Interviewer: The target is an arginine repressor from Acidobacteriota, or possibly one domain of it: MNLDEAILSHLSRRPITEQADLLALLKTEGYDLTLSTLSRHFKKLNVRKEDGRYQRMRPAAVPTHPFTLQKVPPILIVVKTTPGFAQPMALALDQAALPSLAGTIAGDDTIFLAPREAALLDRLEQEVRGRLAMGL

The starting design is an 88-residue minibinder: MSRRERRRAIRRILRLFEELRRAALRAARESGDPEEAQKLFQAVTRARQAFLDSARESERGDDDDVVVSNRLRFGDNKPSIHFRMRLN

Predicted structure:
């Protein structure tokens, strides 16, 4: 059984509330690892503490939020998405520090994005599509 | 950012808002939905005014606000609108 399978097996069989406890269990089974190595595996496996215990959070079936994108020359991109998600999506786009982005206006299901100048509209579209494809 | 640079950035963003307003109106007219057109036009118009108000009220902050943002409300049961604009 490889290390990742052993980690997930323990997490499925019992509530593990501290990484050190899991480390100790793995060491009794002959795995030789450090706490930092275990933490790195948790990140790879998308394991987080939820409801007081470590468990695998499926990335799931999570689509990136479904969206449509329309350019409206010379300076507007309109993104439509799931109601309730426009504002967090717009915040994430702004925080991504996209070089061509001047700013956003976001309601419930609609985001307007403006480039720093009209000549950057196509580049901004590429940046936004690229960022949204990476997931939010 | 000097006060002169800040004023210049604010003027550029106000021109950007005017271009956004025109583009939103065109997009809404192309959709064929007059209520959508009104919502888009109102959103940009109100965001522009809120941006101007926020930029004028800001004291000379220590980091000279590189982002101007606000939350706009359109009524008790209507979703709010947030805007964020970078000055640099």
């Amino acid at each position: 059984m490889n290390l990742d399978e052993a980690i997930l097996s323990h997490l499925s069989r019992r509530p593990i509330t501290e990484q050190a406890d899991l480390l100790a269990l793995l060491k009794t089974e002959g795995y030789d690892l450090t706490l930092s190595t275990l933490s790195r595996h948790f990140k790879k496996l998308n394991v987080r503490k939820e409801d007081g215990r470590y468990q695998r959070m499926r990335p799931a079936a999570v689509p990136t939020h479904p969206f449509t994108l329309q350019k409206v020359p010379p300076i507007l991109i309109v993104v439509k998405t799931t109601p309730g998600f426009a504002q967090p999506m717009a915040l994430a786009l702004d925080q991504a520090a996209l070089p061509s982005l001047a700013g956003t206006i976001a309601g419930d299901d609609t985001i307007f994005l403006a480039p720093r100048e009209a000549a950057l509209l196509d580049r901004l579209e590429q940046e936004v599509r690229g960022r949204l494809a990476m997931g939010l | 950012m000097s006060r002169r640079e800040r004023r210049r950035a604010i003027r550029r963003i106000l021109r950007l808002f005017e271009e956004l307003r025109r583009a939103a109106l065109r997009a809404a007219r192309e959709s064929g939905d007059p209520e959508e057109a009104q919502k888009l036009f109102q959103a940009v118009t109100r965001a522009r005014q809120a941006f101007l108000d926020s930029a004028r009220e800001s004291e000379r902050g220590d980091d000279d606000d590189v982002v101007v943002s606000n939350r706009l409300r359109f009524g008790d049961n209507k979703p709010s609108i947030h805007f964020r604009m970078r000055l640099n």

What does the site look like?

Designer: It centers on the target's strands, with nonpolar side chains such as L76, I105 and F112, and I75 on an adjoining loop. Charged residues, including K80, D94 and R116, lie around them. Every structure and binding effect here is computed rather than measured.

Interviewer: Take the first candidate. Does M85F weaken binding?

Designer: No, it is predicted to strengthen it greatly. The starting design has no reliable placement on the target, whereas F85, on the binder's second strand, rests against the target's A102, G103 and I105. A rigid ring plausibly covers that shallow surface better than flexible methionine. This becomes the reference, our best design so far.

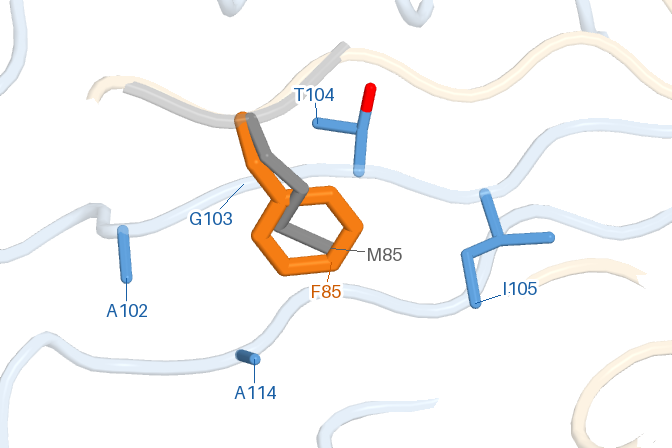
M85F near target A102, G103 and I105, with the old binder overlaid on the new pose; the old side chain is gray, the new orange and target residues blue. Each close-up shows one of several predicted models, with close polar atoms joined by dashes; the text counts only contacts that most of the models share.

Interviewer: Would you keep L16V+R84N or drop it?

Designer: Drop it; predicted binding suffers. In the first helix, V16 still touches the target's I75 and A114. On the second strand, N84 retains the backbone hydrogen bond to target T104 but loses arginine's salt bridge with D94. The binder also shifts, and either mutation could be responsible.

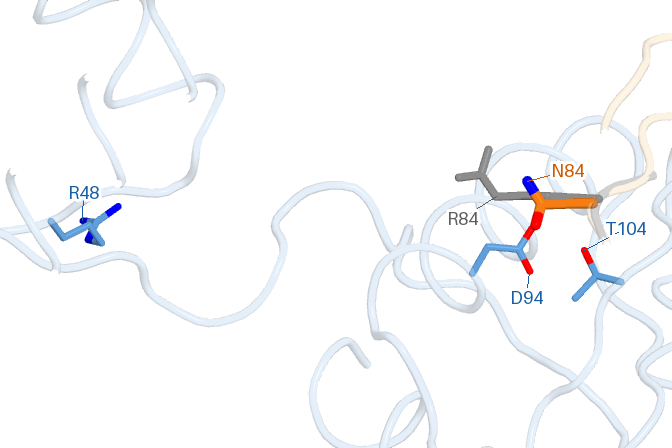
R84N beside target R48, D94 and T104.

Interviewer: After E19L, does the binder bind more or less avidly?

Designer: Less avidly, the prediction suggests. Both side chains reach from the first helix to target I75, but elsewhere binder L16 loses target A114, and binder R71 loses its hydrogen bond to target Q87. Extra hydrophobicity here apparently doesn't help.

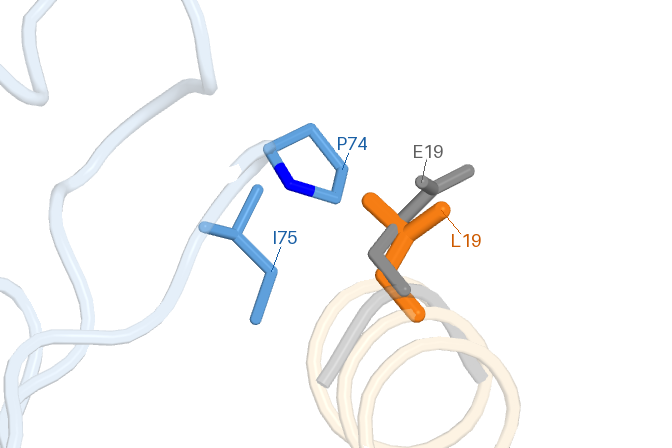
E19L beside target P74 and I75.

Interviewer: Does R84H make the association less stable?

Designer: Yes, far less stable in the model, with no dependable pose left. Histidine is shorter and mostly neutral, so it is probably a poor substitute in the salt bridge with target D94.

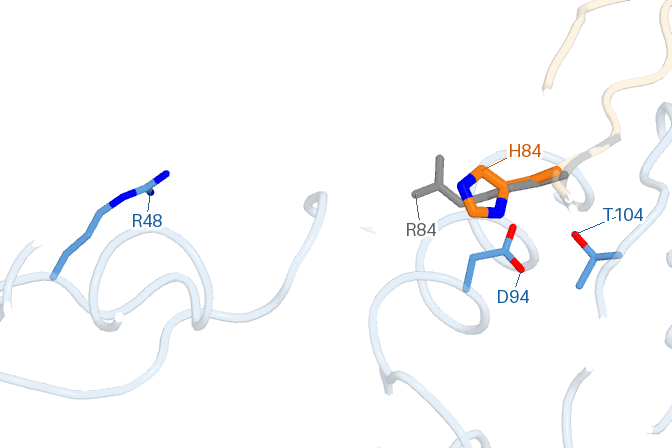
R84H near target R48, D94 and T104.

Interviewer: Does A23S+H82R weaken binding?

Designer: No, predicted binding strengthens, and this is the new reference. S23, in the first helix, lies against target L76 as alanine did. R82, on the second strand, keeps the backbone hydrogen bond to target A106 but gives up histidine's contact with Q87. That doesn't explain the gain, and neither mutation can take the credit alone.

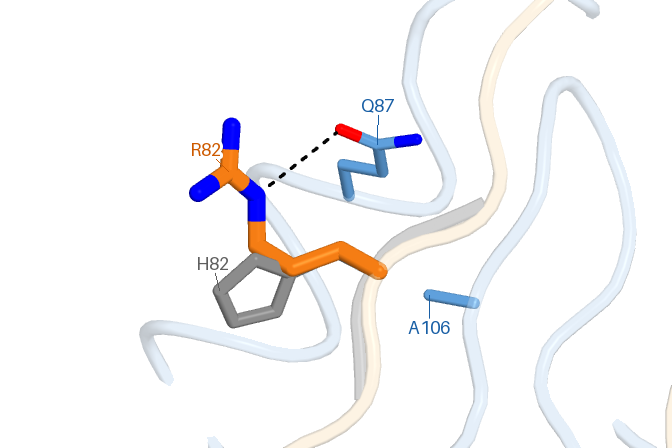
H82R with target Q87 and A106.

Interviewer: Would you keep L40E?

Designer: Drop it; computed binding suffers badly. L40, in the second helix, leans on target F112, while glutamate finds no lasting partner. A charge likely sits poorly beside that aromatic ring. Binder R82 picks up a salt bridge with target D94, but evidently that can't compensate.

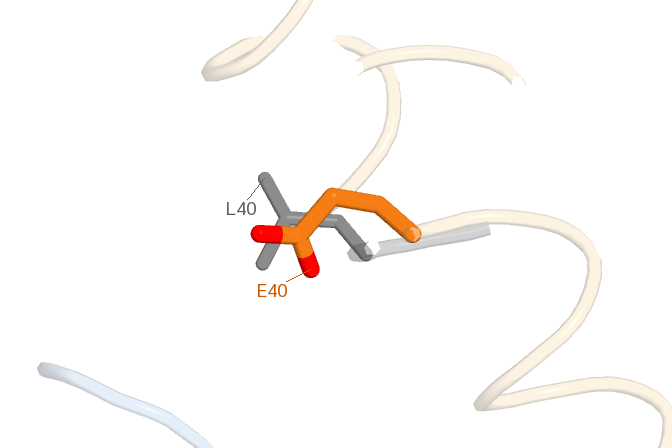
L40E, with the old binder overlaid on the new pose and no target residue close enough to draw.

Interviewer: With L20Q, is binding more or less avid?

Designer: Much less avid, by prediction. L20 extends from the first helix to the target's I75, L76 and A114, and with glutamine the docking becomes uncertain. Burying a polar amide among those nonpolar groups is probably costly.

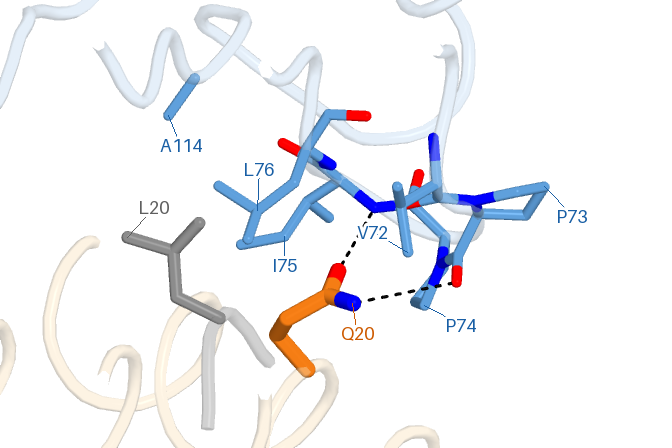
L20Q among target residues including I75, L76 and A114.

Interviewer: Does V44L destabilize the association?

Designer: Yes, modelled stability falls sharply. V44, in the second helix, meets target F112, whereas leucine only grazes I105. The binder moves, and its first helix loses contacts with target P73, I75 and A114. The longer side chain seems not to fit.

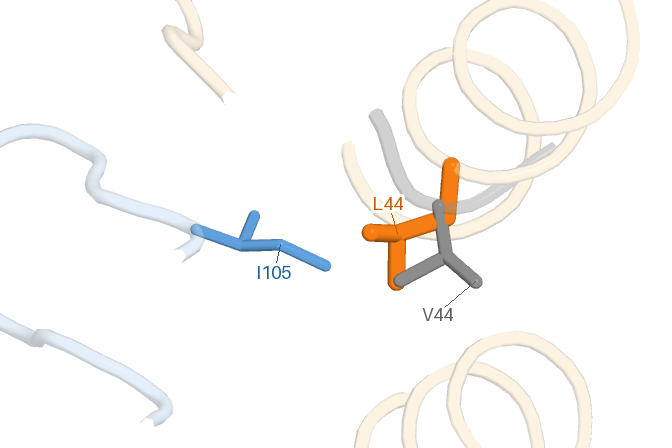
V44L near target I105, with the old binder overlaid on the new pose.

Interviewer: Does R86K weaken binding?

Designer: Yes, severely, according to the prediction. Lysine keeps the second strand's backbone hydrogen bond to target A102, and arginine's close approach to the like-charged target R116 disappears. The contacts offer no explanation for the loss.

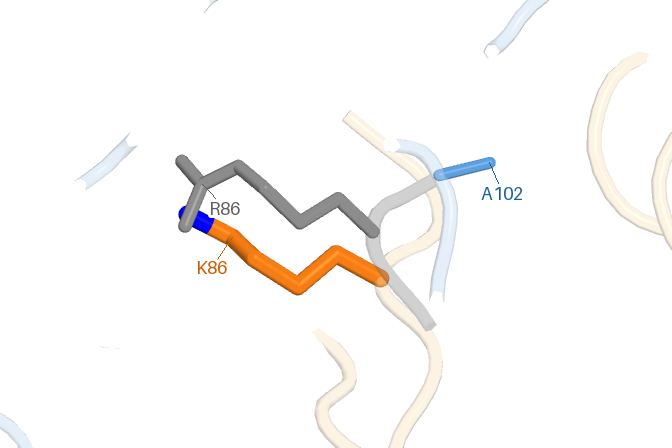
R86K beside target A102.

Interviewer: Keep or drop E36H+F83G?

Designer: Drop it; predicted binding is far poorer, with no credible pose. E36, in the second helix, forms a salt bridge with target K80, and F83, on the second strand, covers target I105. The mutations remove both that charge and that ring, and glycine may also loosen the strand. Their effects can't be separated.

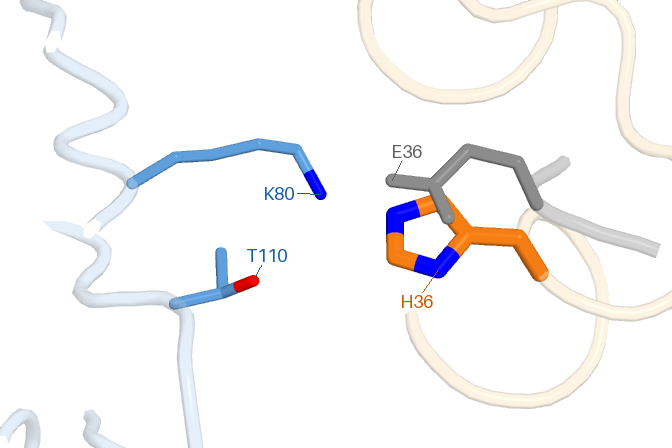
E36H near target K80 and T110.

Interviewer: After L20F+R82A, does it bind more or less avidly?

Designer: Far less avidly in the calculation, and its placement is unresolved. Phenylalanine may crowd the space leucine fills against target I75, L76 and A114. Alanine could still make R82's backbone hydrogen bond to target A106, but losing the long charged side chain may matter too.

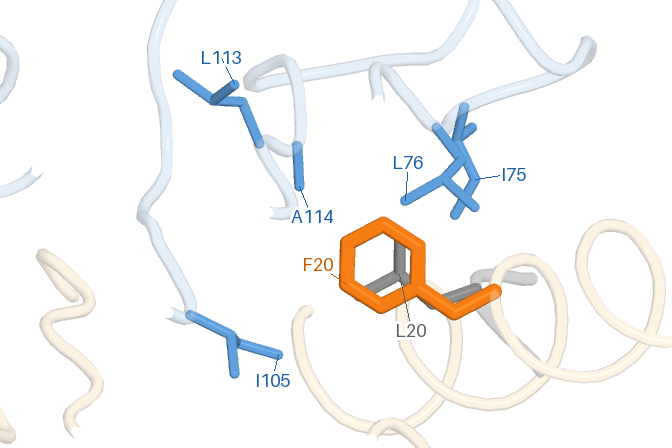
L20F among target residues including I75, L76 and A114.

Interviewer: Does A47I+R86D make the association less stable?

Designer: Yes, predicted stability drops steeply, and no convincing pose remains. A47, in the second helix, sits against target I105, where isoleucine may be too bulky. Aspartate at 86 might be expected to suit target R116, but lysine there also fares badly, so replacing arginine could itself be costly.

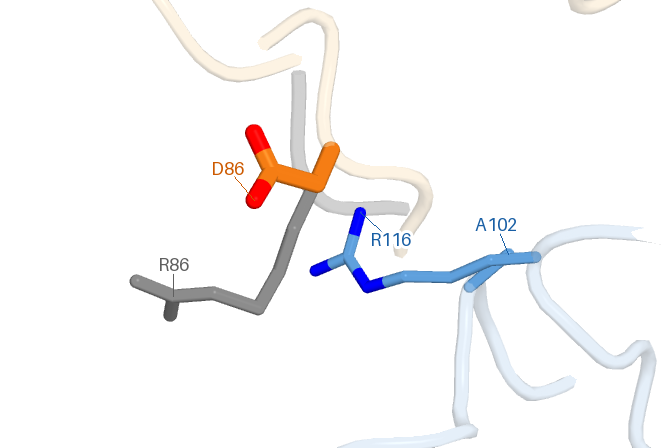
R86D near target A102 and R116.

Interviewer: Does A24S weaken binding?

Designer: No, predicted binding looks unaffected. Both side chains just brush target L76 from the first helix, so a small added hydroxyl seems to be tolerated. The reference keeps alanine.

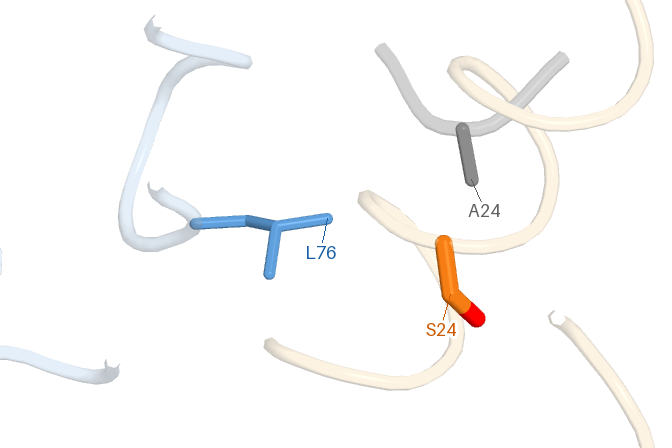
A24S beside target L76.

Interviewer: Would you keep A43L or drop it?

Designer: Keep it; modelled binding improves, making this the reference. From the second helix, alanine scarcely reaches target F112, while leucine contacts I105, T110 and F112, apparently filling spare room. Binder F17 also gains target I105, though binder F85 loses target A102.

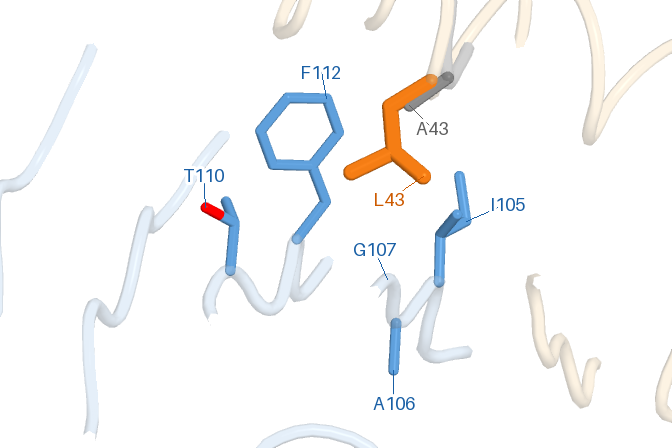
A43L near target I105, T110 and F112, with the old binder overlaid on the new pose.

Interviewer: Is E19M+R84K a more or less avid binder?

Designer: Less avid, going by the model. M19 touches target I75 just as glutamate does. In the current reference, R84 forms a salt bridge with target E50, which lysine loses while still contacting D94 and T104. Both positions have fared poorly when changed before, so either could contribute.

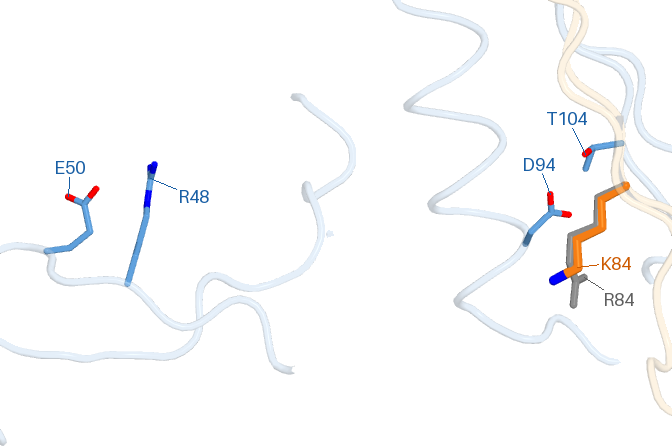
R84K near target R48, E50, D94 and T104.

Interviewer: Does A27L destabilize the complex?

Designer: No, computed stability is about the same. Either residue rests on target V72 from the first helix, and leucine adds no new partner. The reference stays as it is.

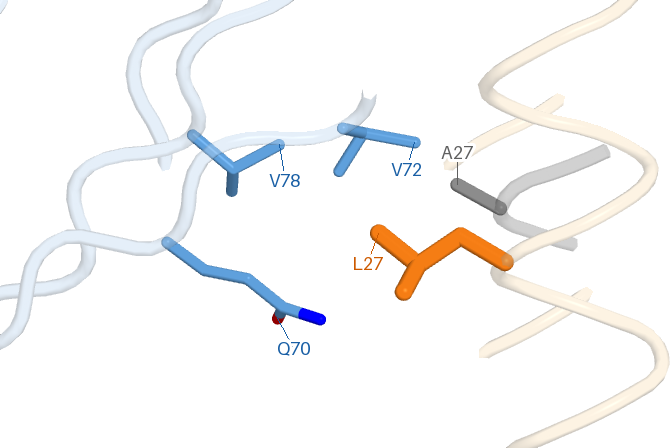
A27L near target Q70, V72 and V78.

Interviewer: Does A24L+E30R weaken binding?

Designer: Yes, the predicted loss is large. Both are in the first helix. A24 now touches target F112, and leucine adds L76, but binder L16 and L20 both lose target A114. The extra bulk may push the helix off its seat. R30 also loses glutamate's faint contact with target Q70, so the cause is uncertain.

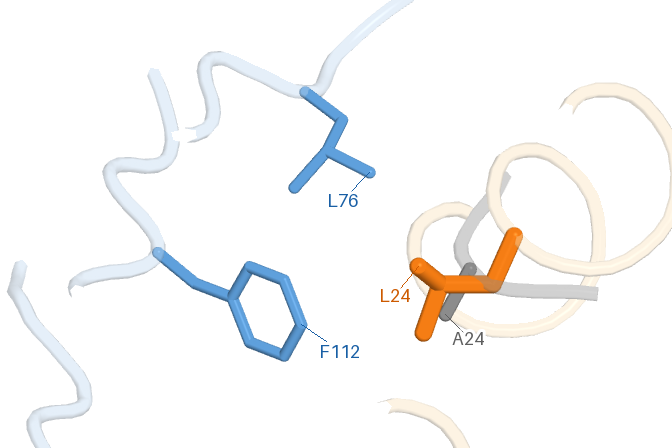
A24L beside target L76 and F112.

Interviewer: And F83V: keep or drop?

Designer: Either way; predicted binding hardly shifts. Valine only skims target T104 and I105, where phenylalanine sits firmly on I105, and binder R84 gains a salt bridge with target D94. The ring seems dispensable, at least when a good strand-forming residue replaces it. The reference keeps F83.

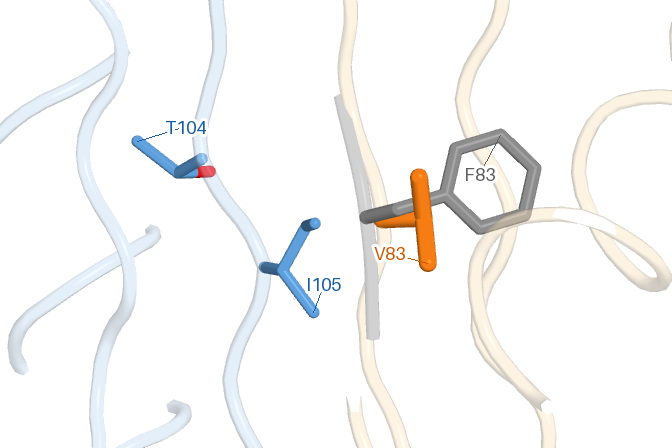
F83V near target T104 and I105.

Interviewer: Which design comes out best overall?

Designer: The one carrying M85F+A23S+H82R+A43L: MSRRERRRAIRRILRLFEELRRSALRAARESGDPEEAQKLFQLVTRARQAFLDSARESERGDDDDVVVSNRLRFGDNKPSIRFRFRLN

Its predicted binding is far better than the starting design's, and its interface is modelled with confidence.

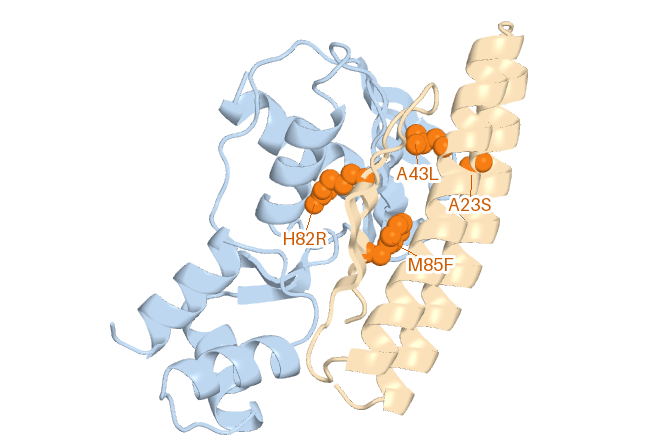
The final complex, with the target pale blue, the binder pale orange and side chains that differ from the start as orange spheres.

Interviewer: So what does this target want from a binder?

Designer: The predictions favor a strand that pairs with the target's backbone, backed by two closely fitting helices. Binder positions 82, 84 and 86 hydrogen-bond to target A106, T104 and A102, and arginine is favored at each. In the final model, R82 forms a salt bridge with target D94, and R84 with target E50. Binder position 85 favors phenylalanine over target G103 and I105, while 83 accepts valine.

On the helices, the predictions favor nonpolar side chains of the right size: binder L20 against target I75, L76 and A114, and binder L40, L43 and V44 around target F112. They also support retaining binder E19 and, less certainly, binder E36 opposite target K80.

They argue against glutamine at 20, a negative charge at 40, leucine at 44, and even lysine at 86. Added bulk at 20, 24 or 47 is suspect too, though that evidence comes only from paired mutations.